# Minibinder design against a Chloroflexota ester cyclase

The target was an ester cyclase from Chloroflexota, possibly a single domain of it.

Target sequence: MRRGDFNKKNVDALGDFLAEDIVDHNPPPNVEPGIAGIKVMFREFFAAFPDMSVQVDDLIAEGDKVVMRVTTTGTHQGDFMGIAATGKKVSFGEIHILRIADGKMAEHWGVEDQMGMMQQLGVIPS

Starting binder: MSLADLLAAVAQGKLVVVDRDDGRLEVYQRDPDTGEWKLVSTLRRSSMSPPVAEFLRRVSEAARRQ

This is the structural model for those sequences.
Amino acid sequence: MRRGDFNKKNVDALGDFLAEDIVDHNPPPNVEPGIAGIKVMFREFFAAFPDMSVQVDDLIAEGDKVVMRVTTTGTHQGDFMGIAATGKKVSFGEIHILRIADGKMAEHWGVEDQMGMMQQLGVIPS
Amino acid sequence: MSLADLLAAVAQGKLVVVDRDDGRLEVYQRDPDTGEWKLVSTLRRSSMSPPVAEFLRRVSEAARRQ
């Protein structure tokens, strides 16, 4: 699948899994709440890391919560958070907690290894 | 980019959930390079609410349409 086709299909699918009024408790700075902000983040990340791949390392479901532990990999090929493309490869871990209501993501909490990512990009010392 | 990465995993069509007769749900992820399905986790249906089970079913169904 070509990159452009992938992004279009992914954006169209977002509403299927997200409550319209989803609450992100750990949003990046300057992100609009709800689905609109999530779509912007999605487009910006894929623009910067067009080969992004996410490995699900673990998935836990209890009550109304889903927890996913993932490793995200990609090559930094476009502007990202004001950092011009470095060409460097990154691999970093993330943990996400979702509250599910009516079969959709209603709330999100998440943490990422941002320090590790920035060290791999050469932006801060390792 | 925290939630965006998770949505990428869902959107990449890589997760399939197999419902076993004995109350287990097995989650598999497709390796895009080999096409091989690898077991990621085994869950108990009794541990999750019906909306969570439905969410996982919908994720799996979307993957099969890929």
């Amino acid at each position: 699948m070509r990159r452009g086709d992938f992004n279009k299909k992914n954006v169209d699918a977002l509403g299927d899994f997200l409550a319209e009024d989803i609450v992100d408790h750990n949003p990046p700075p300057n992100v609009e709440p709800g689905i609109a902000g999530i779509k912007v983040m999605f487009r910006e990340f894929f623009a910067a890391f067009p080969d992004m791949s996410v490995q699900v390392d673990d998935l836990i479901a209890e009550g109304d919560k889903v927890v996913m532990r993932v490793t995200t990999t990609g090559t930094h090929q476009g502007d990202f958070m004001g950092i011009a493309a470095t060409g460097k490869k990154v691999s970093f871990g993330e943990i996400h907690i979702l509250r599910i209501a009516d079969g959709k993501m209603a709330e999100h909490w998440g943490v990422e290894d941002q320090m590790g990512m920035m060290q791999q990009l050469g932006v801060i010392p390792s | 980019m925290s939630l965006a990465d998770l949505l990428a995993a869902v959107a990449q069509g890589k997760l399939v959930v197999v419902d076993r007769d004995d109350g287990r749900l097995e989650v598999y992820q497709r390796d895009p390079d080999t096409g091989e399905w690898k077991l990621v986790s085994t869950l108990r249906r009794s541990s999750m609410s019906p909306p969570v089970a439905e969410f996982l079913r919908r994720v799996s169904e979307a993957a099969r349409r890929q």

All structures and binding effects described here were computed, not measured.

Mutant 1. K14I/Q29N/L43F was predicted to weaken binding greatly relative to the starting design, the first incumbent. In the binder, Ile14 could not keep lysine's hydrogen bond to target Ser53, and the shorter Asn29 bonded to the target backbone at Val56 but no longer to Val54 or Gln55. Phe43, on the third strand, traded target Ile60 for Ala61. Lost polar contacts may have contributed.

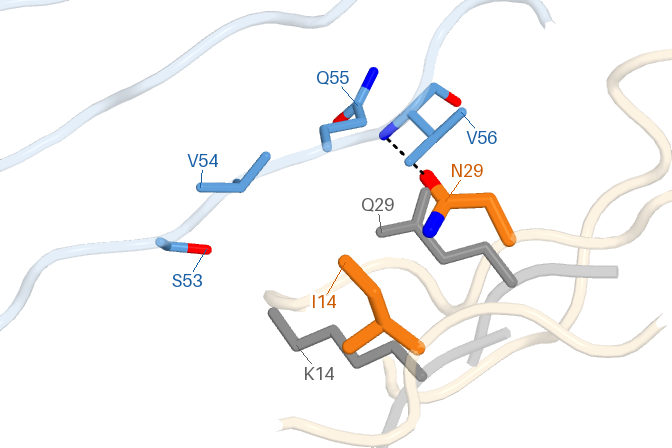
Q29N and K14I near target Ser53, Val54, Gln55 and Val56, with old side chains gray, new ones orange and target residues blue. Dashes in these pictures mark polar contacts in a single prediction; the text goes by what most predictions agree on, which may be fewer bonds.

Mutant 2. S49K/F55Y/L56Y likely made a much looser binder than the incumbent. Loop residue Lys49 kept the backbone pairing with target Gly63 but lacked serine's additional hydrogen bond. On the second helix, Tyr55 lost target Phe17, while Tyr56 reached target Val66 and binder Val52 left it. Two tyrosines may have crowded this nonpolar patch.

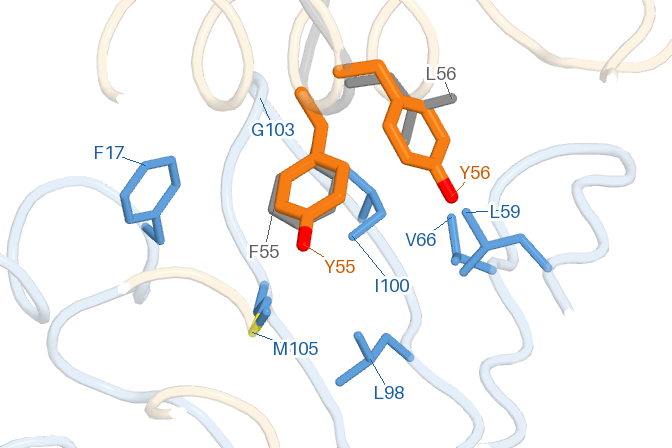
F55Y and L56Y with target Phe17, Leu59, Val66, Ile100 and Met105.

Mutant 3. D5S/Q29Y/F55Y was classed by the prediction as affinity-reducing. Ser5, on the first helix, replaced a like-charge pairing with target Glu94 by a hydrogen bond, which should be favorable. However, Tyr29 lost the hydrogen bonds to target Gln55 and Val56, and Tyr55 again gave up target Phe17, so those changes may have outweighed it.

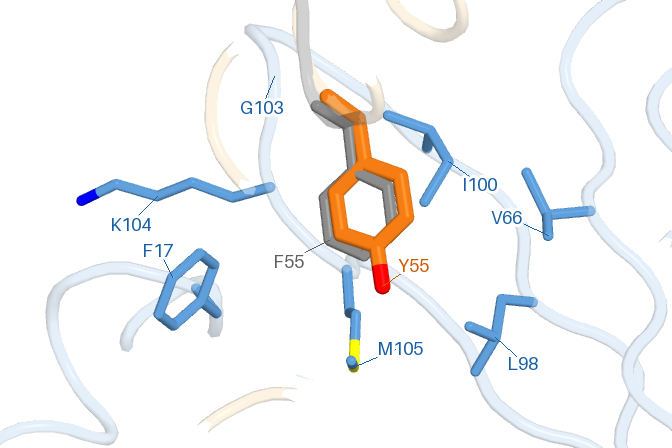
F55Y with target Phe17, Val66, Ile100, Gly103 and Met105.

Mutant 4. L7Y/L43F was a large predicted setback. Leu7, on the first helix, had sat against target Leu14, Leu18 and Met105. Tyrosine left Met105, spread onto Ala13, Phe17 and Phe42, and bonded to the backbone of Asn10. Phe43 again lost target Ile60. The added contacts did not explain the result, though either ring may have been too bulky.

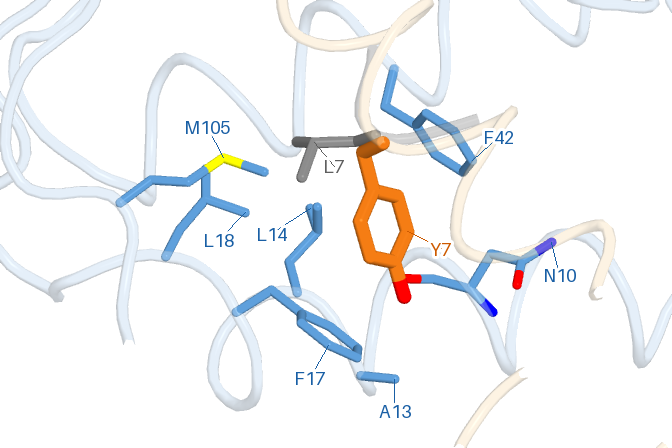
L7Y with target Asn10, Leu14, Phe17, Leu18, Phe42 and Met105.

Mutant 5. The modelled grip of L7G/Q29E/R58E on the target loosened. Gly7 gave up leucine's nonpolar packing, and glycine also tends to destabilize helices. Glu29 kept a hydrogen bond only to target Val56. Glu58, on the second helix, could not replace arginine as a donor to the backbone of target Asp16 and Gly103. Any of these losses could have mattered.

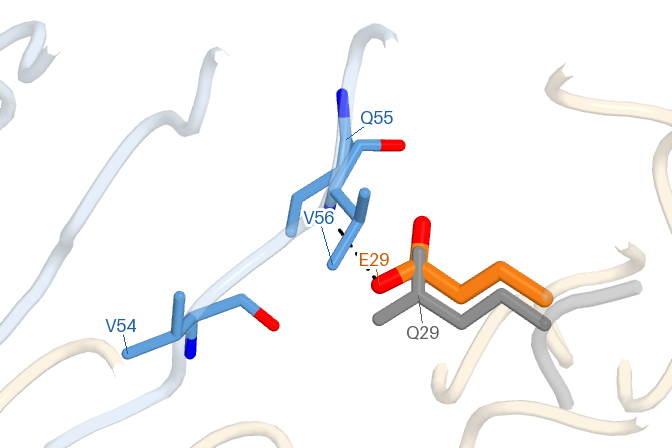
Q29E with target Val54, Gln55 and Val56.

Mutant 6. A4K/M48L/Q66N came out worse than the incumbent in the calculation. Lys4 added target Phe45 to alanine's contacts with Met41 and Phe42, but brought a charge to a nonpolar patch, a possible cost. Leu48 rested on target Ala61 as methionine had, and binder position 66 had no stable contact before or after.

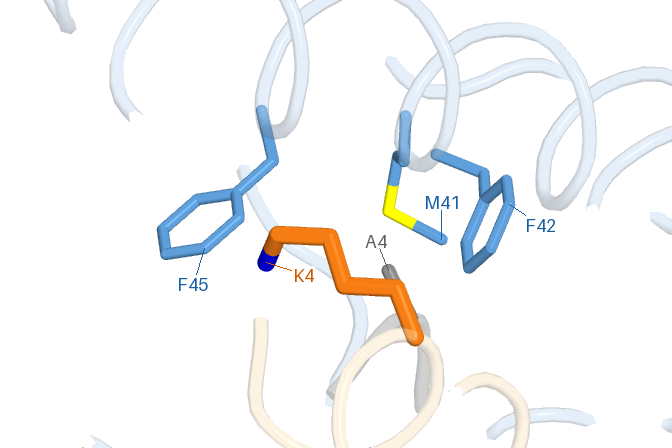
A4K with target Met41, Phe42 and Phe45.

Mutant 7. V52D/F55Y was expected to weaken binding severely. The complex could not be modelled reliably, so the new contacts were unknown. Binder Val52 had lain against target Asp64, Val66 and Ile100, where a carboxylate would plausibly face both repulsion and a poorly solvated setting. Tyr55 may also have contributed.

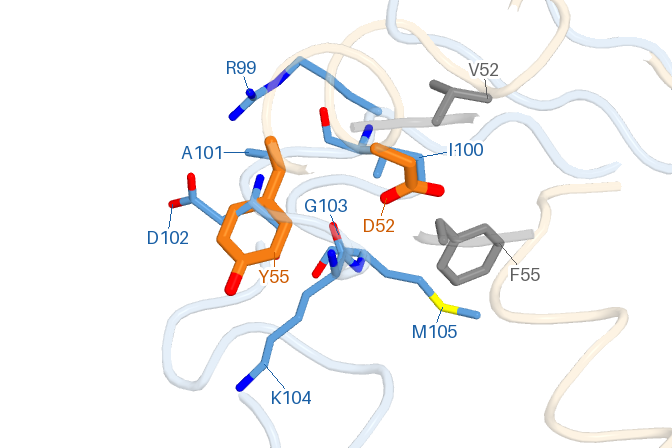
F55Y and V52D laid onto the earlier design's pose, near target Ile100, Gly103 and Met105.

Mutant 8. A9D/V27L/V59I likely gave a looser binder than the incumbent. Ala9, on the first helix, had packed against target Val54, which aspartate only grazed. Leu27 improved the contact with target Leu59, but Ile59 largely lost target Phe17. Binder Leu3 and Ala4 also lost target Ile38 and Met41, suggesting that the helix had shifted.

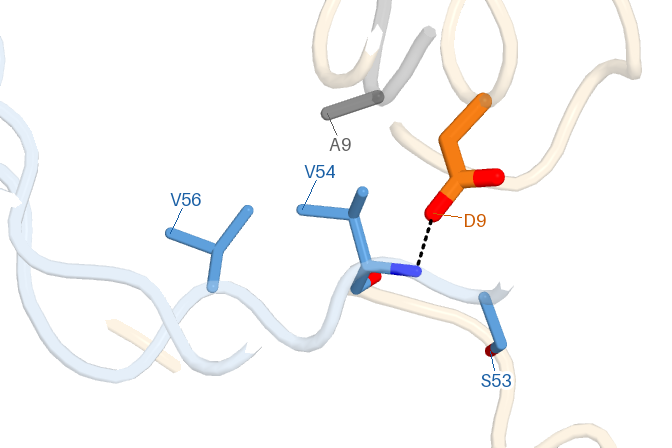
A9D with target Ser53, Val54 and Val56.

Mutant 9. L3I/A4V/D5S was classed as affinity-enhancing in the model and became the incumbent. Ile3 kept leucine's contacts with target Ile38 and His108. Val4 reached target Phe45 as well as Met41 and Phe42, without the charge that lysine had brought. Ser5 hydrogen-bonded to target Glu94, removing the clash of like charges. Better packing and electrostatics probably helped, although no replacement was isolated and D5S had also been part of mutant 3.

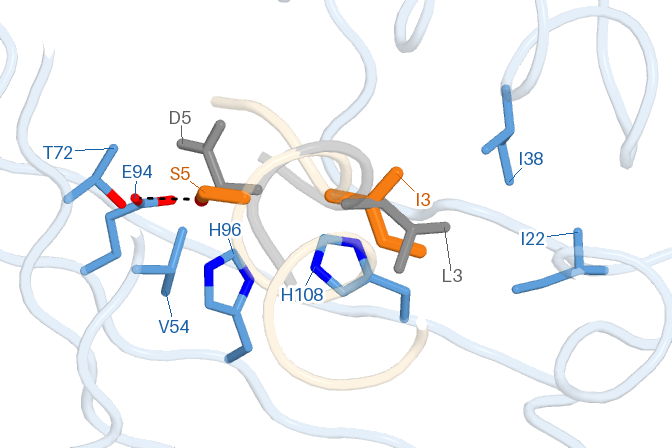
L3I and D5S with target Ile38, Thr72, Glu94, His96 and His108.

Mutant 10. L43F/V52I was a major computed setback against the new incumbent. Ile52 touched the same target residues as valine, while Phe43 once more exchanged target Ile60 for Ala61. Binder Ser47 and Ser49 lost their backbone pairing with target Gly63, and Met48 left Ala61. Extra bulk on either side may have displaced this loop.

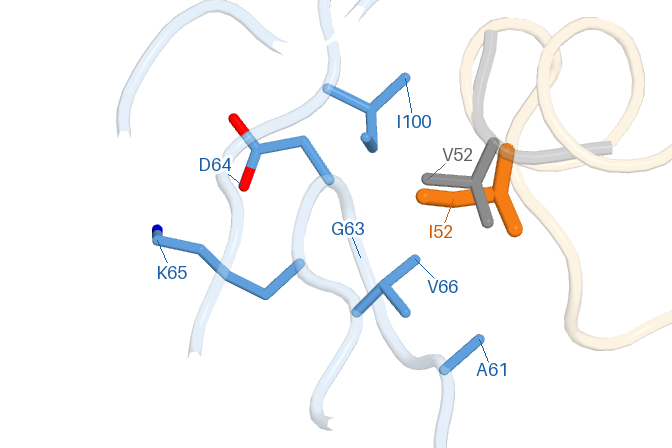
V52I with target Gly63, Asp64, Val66 and Ile100.

Mutant 11. The predicted grip of L6M/Q29N/V59R loosened sharply. Met6 kept leucine's partners, target Met68, His96, Leu98 and Met105. Asn29 held the bond to target Val56 but lost contact with Gln55. Arg59 scarcely touched target Phe17, on which valine had packed, so a long charged side chain may have suited that spot poorly.

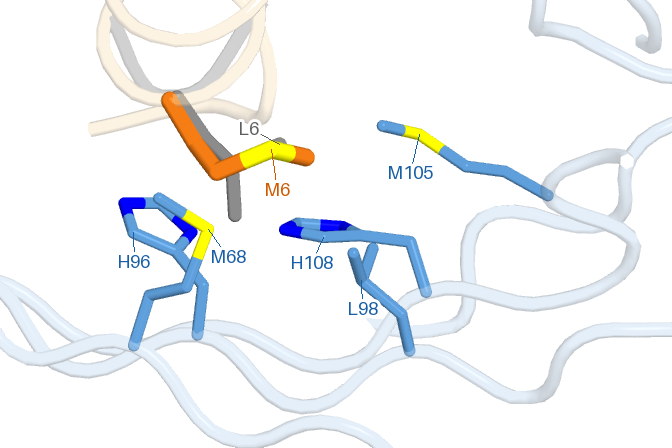
L6M with target Met68, His96, Leu98 and Met105.

Mutant 12. A11K/L43F/R58Y was computed to be far worse than the incumbent. Lys11 only brushed the target, as alanine had. Tyr58 lay against target Asp16 without arginine's hydrogen bond, and Phe43 again lost target Ile60. Every mutant carrying L43F had now fared very poorly, which cast suspicion on it, though it was never tested alone.

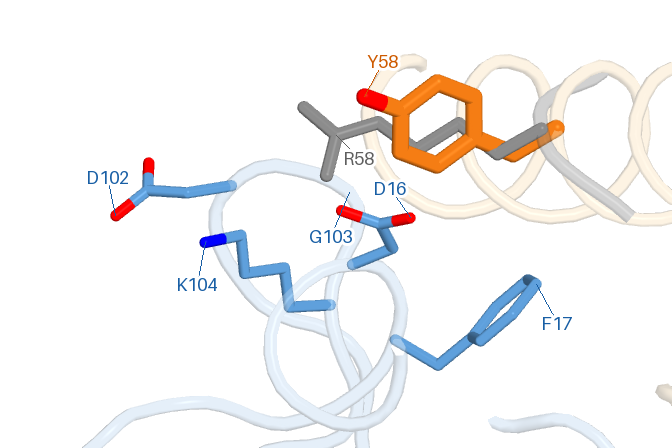
R58Y with target Asp16, Phe17, Gly103 and Lys104.

Mutant 13. I3Q/S49N was predicted to weaken binding. Gln3 stayed against target Ile38 and His108 and gained a hydrogen bond to Asp24, which may not have repaid the cost of partly burying an amide. Asn49, like lysine earlier, kept the backbone pairing with target Gly63 but lost serine's extra bond.

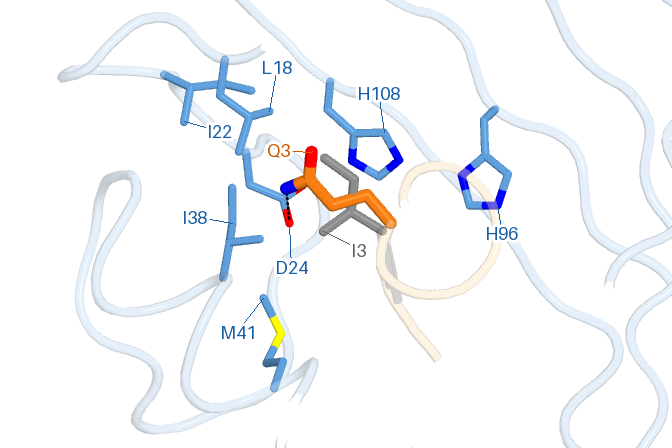
I3Q with target Asp24, Ile38 and His108.

Mutant 14. L43Y/F55N likely made a far looser binder than the incumbent. No dependable binding pose emerged. Binder Leu43 had covered target Leu59 and Ile60, and Phe55 had covered target Ile100, Gly103 and Met105. Making both nonpolar anchors more polar, one larger and one smaller, probably undermined the interface.

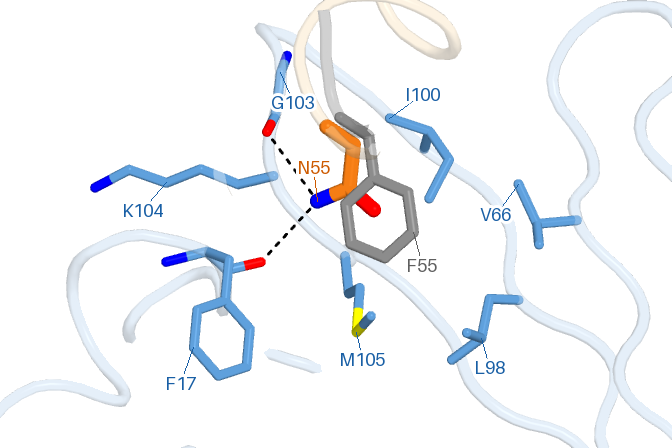
F55N with target Phe17, Ile100, Gly103 and Met105.

Mutant 15. V4E/L6F/E54Y fell in the affinity-reducing class by prediction. Glu4 lost target Phe45 and put a charge beside Met41 and Phe42, echoing the lysine in mutant 6. Phe6 lost target His96, perhaps because a rigid ring fitted less well than leucine. Tyr54, on the second helix, touched target Gly103 just as glutamate had.

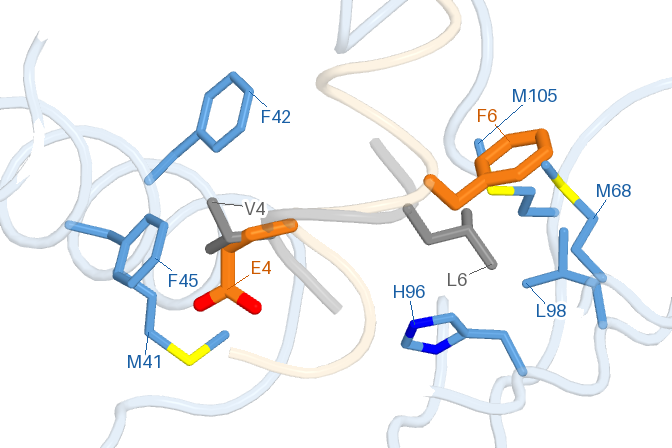
L6F and V4E with target Met41, Phe42, Phe45, Met68, His96 and Leu98.

Mutant 16. A9L/F55H was a setback in the calculation. Leu9 extended from target Val54 to Val56 and Met68, while binder Leu15 lost Val56, possibly through crowding. His55 kept phenylalanine's contacts and added a hydrogen bond to the backbone of target Gly103. The contacts gave no clear explanation, although histidine is less hydrophobic.

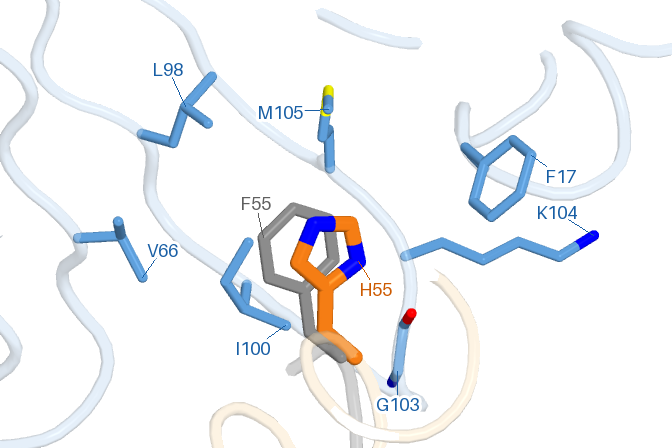
F55H with target Ile100, Gly103 and Met105.

Mutant 17. The modelled grip of Q12N/Q29N/R58M neither tightened nor loosened appreciably, and the incumbent stayed. Asn12 packed against target Phe6, which glutamine had only skimmed. Asn29 retained the bond to target Val56. Met58 lost the bond to target Asp16 but removed a positive charge near Lys104, so gains and losses may have cancelled.

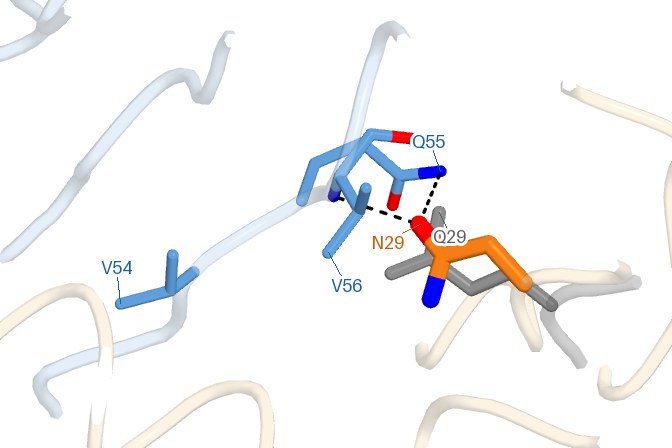
Q29N with target Val54, Gln55 and Val56.

Mutant 18. Q29N/V52T was predicted to be better than the incumbent and replaced it. Thr52, similar to valine in shape, stayed against target Ile100 and gave up Asp64 and Val66, while forming a hydrogen bond to the backbone of Gly63. Asn29 kept its bond to target Val56, and nearby binder Leu15 and Val27 settled onto target Leu59. Since Q29N had appeared in neutral and losing mutants, threonine was the likelier source of the gain, but it was not isolated.

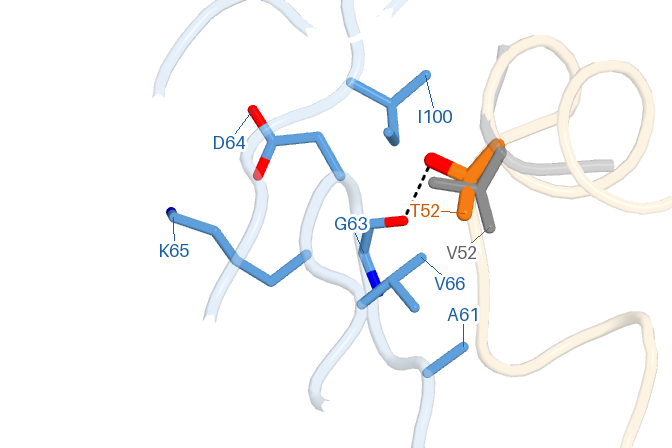
V52T with target Gly63, Asp64, Val66 and Ile100.

The best design overall was mutant 18, carrying L3I/A4V/D5S/Q29N/V52T. It was predicted to bind far better than the starting design, with a confidently modelled interface.

Final binder: MSIVSLLAAVAQGKLVVVDRDDGRLEVYNRDPDTGEWKLVSTLRRSSMSPPTAEFLRRVSEAARRQ

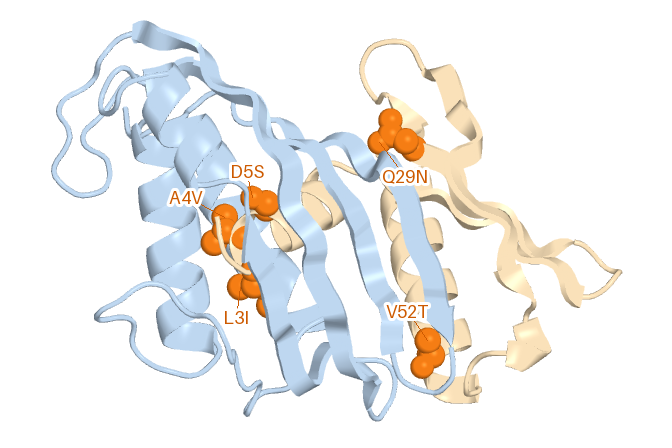
The final complex, with the target pale blue, the binder pale orange and side chains that differ from the start as orange spheres.

The predictions favored aliphatic side chains along the binder's first helix: Ile3 against target Ile38 and His108, Val4 against Met41, Phe42 and Phe45, Leu6 against Met68 and Leu98, Leu7 against Leu14 and Leu18, and a small Ala9 against Val54. Elsewhere, they favored keeping binder Leu43 on target Leu59 and Ile60, Phe55 on Ile100 and Met105, and Val59 on Phe17.

Small neutral polar residues suited the hydrogen-bonding sites: binder Ser5 with target Glu94, Asn29 with the Val56 backbone, and Ser49 and Thr52 with the Gly63 backbone. Binder Arg58 appeared replaceable, at least by methionine.

The changes to avoid, with the caution that all were tested in combination, were charges at binder positions 4, 9, 52 and 59, an acid facing target Glu94, aromatic rings at 6, 7 and 43, and more polar substitutes for Ile3 or Phe55. Extra contacts alone did not reliably improve predicted binding.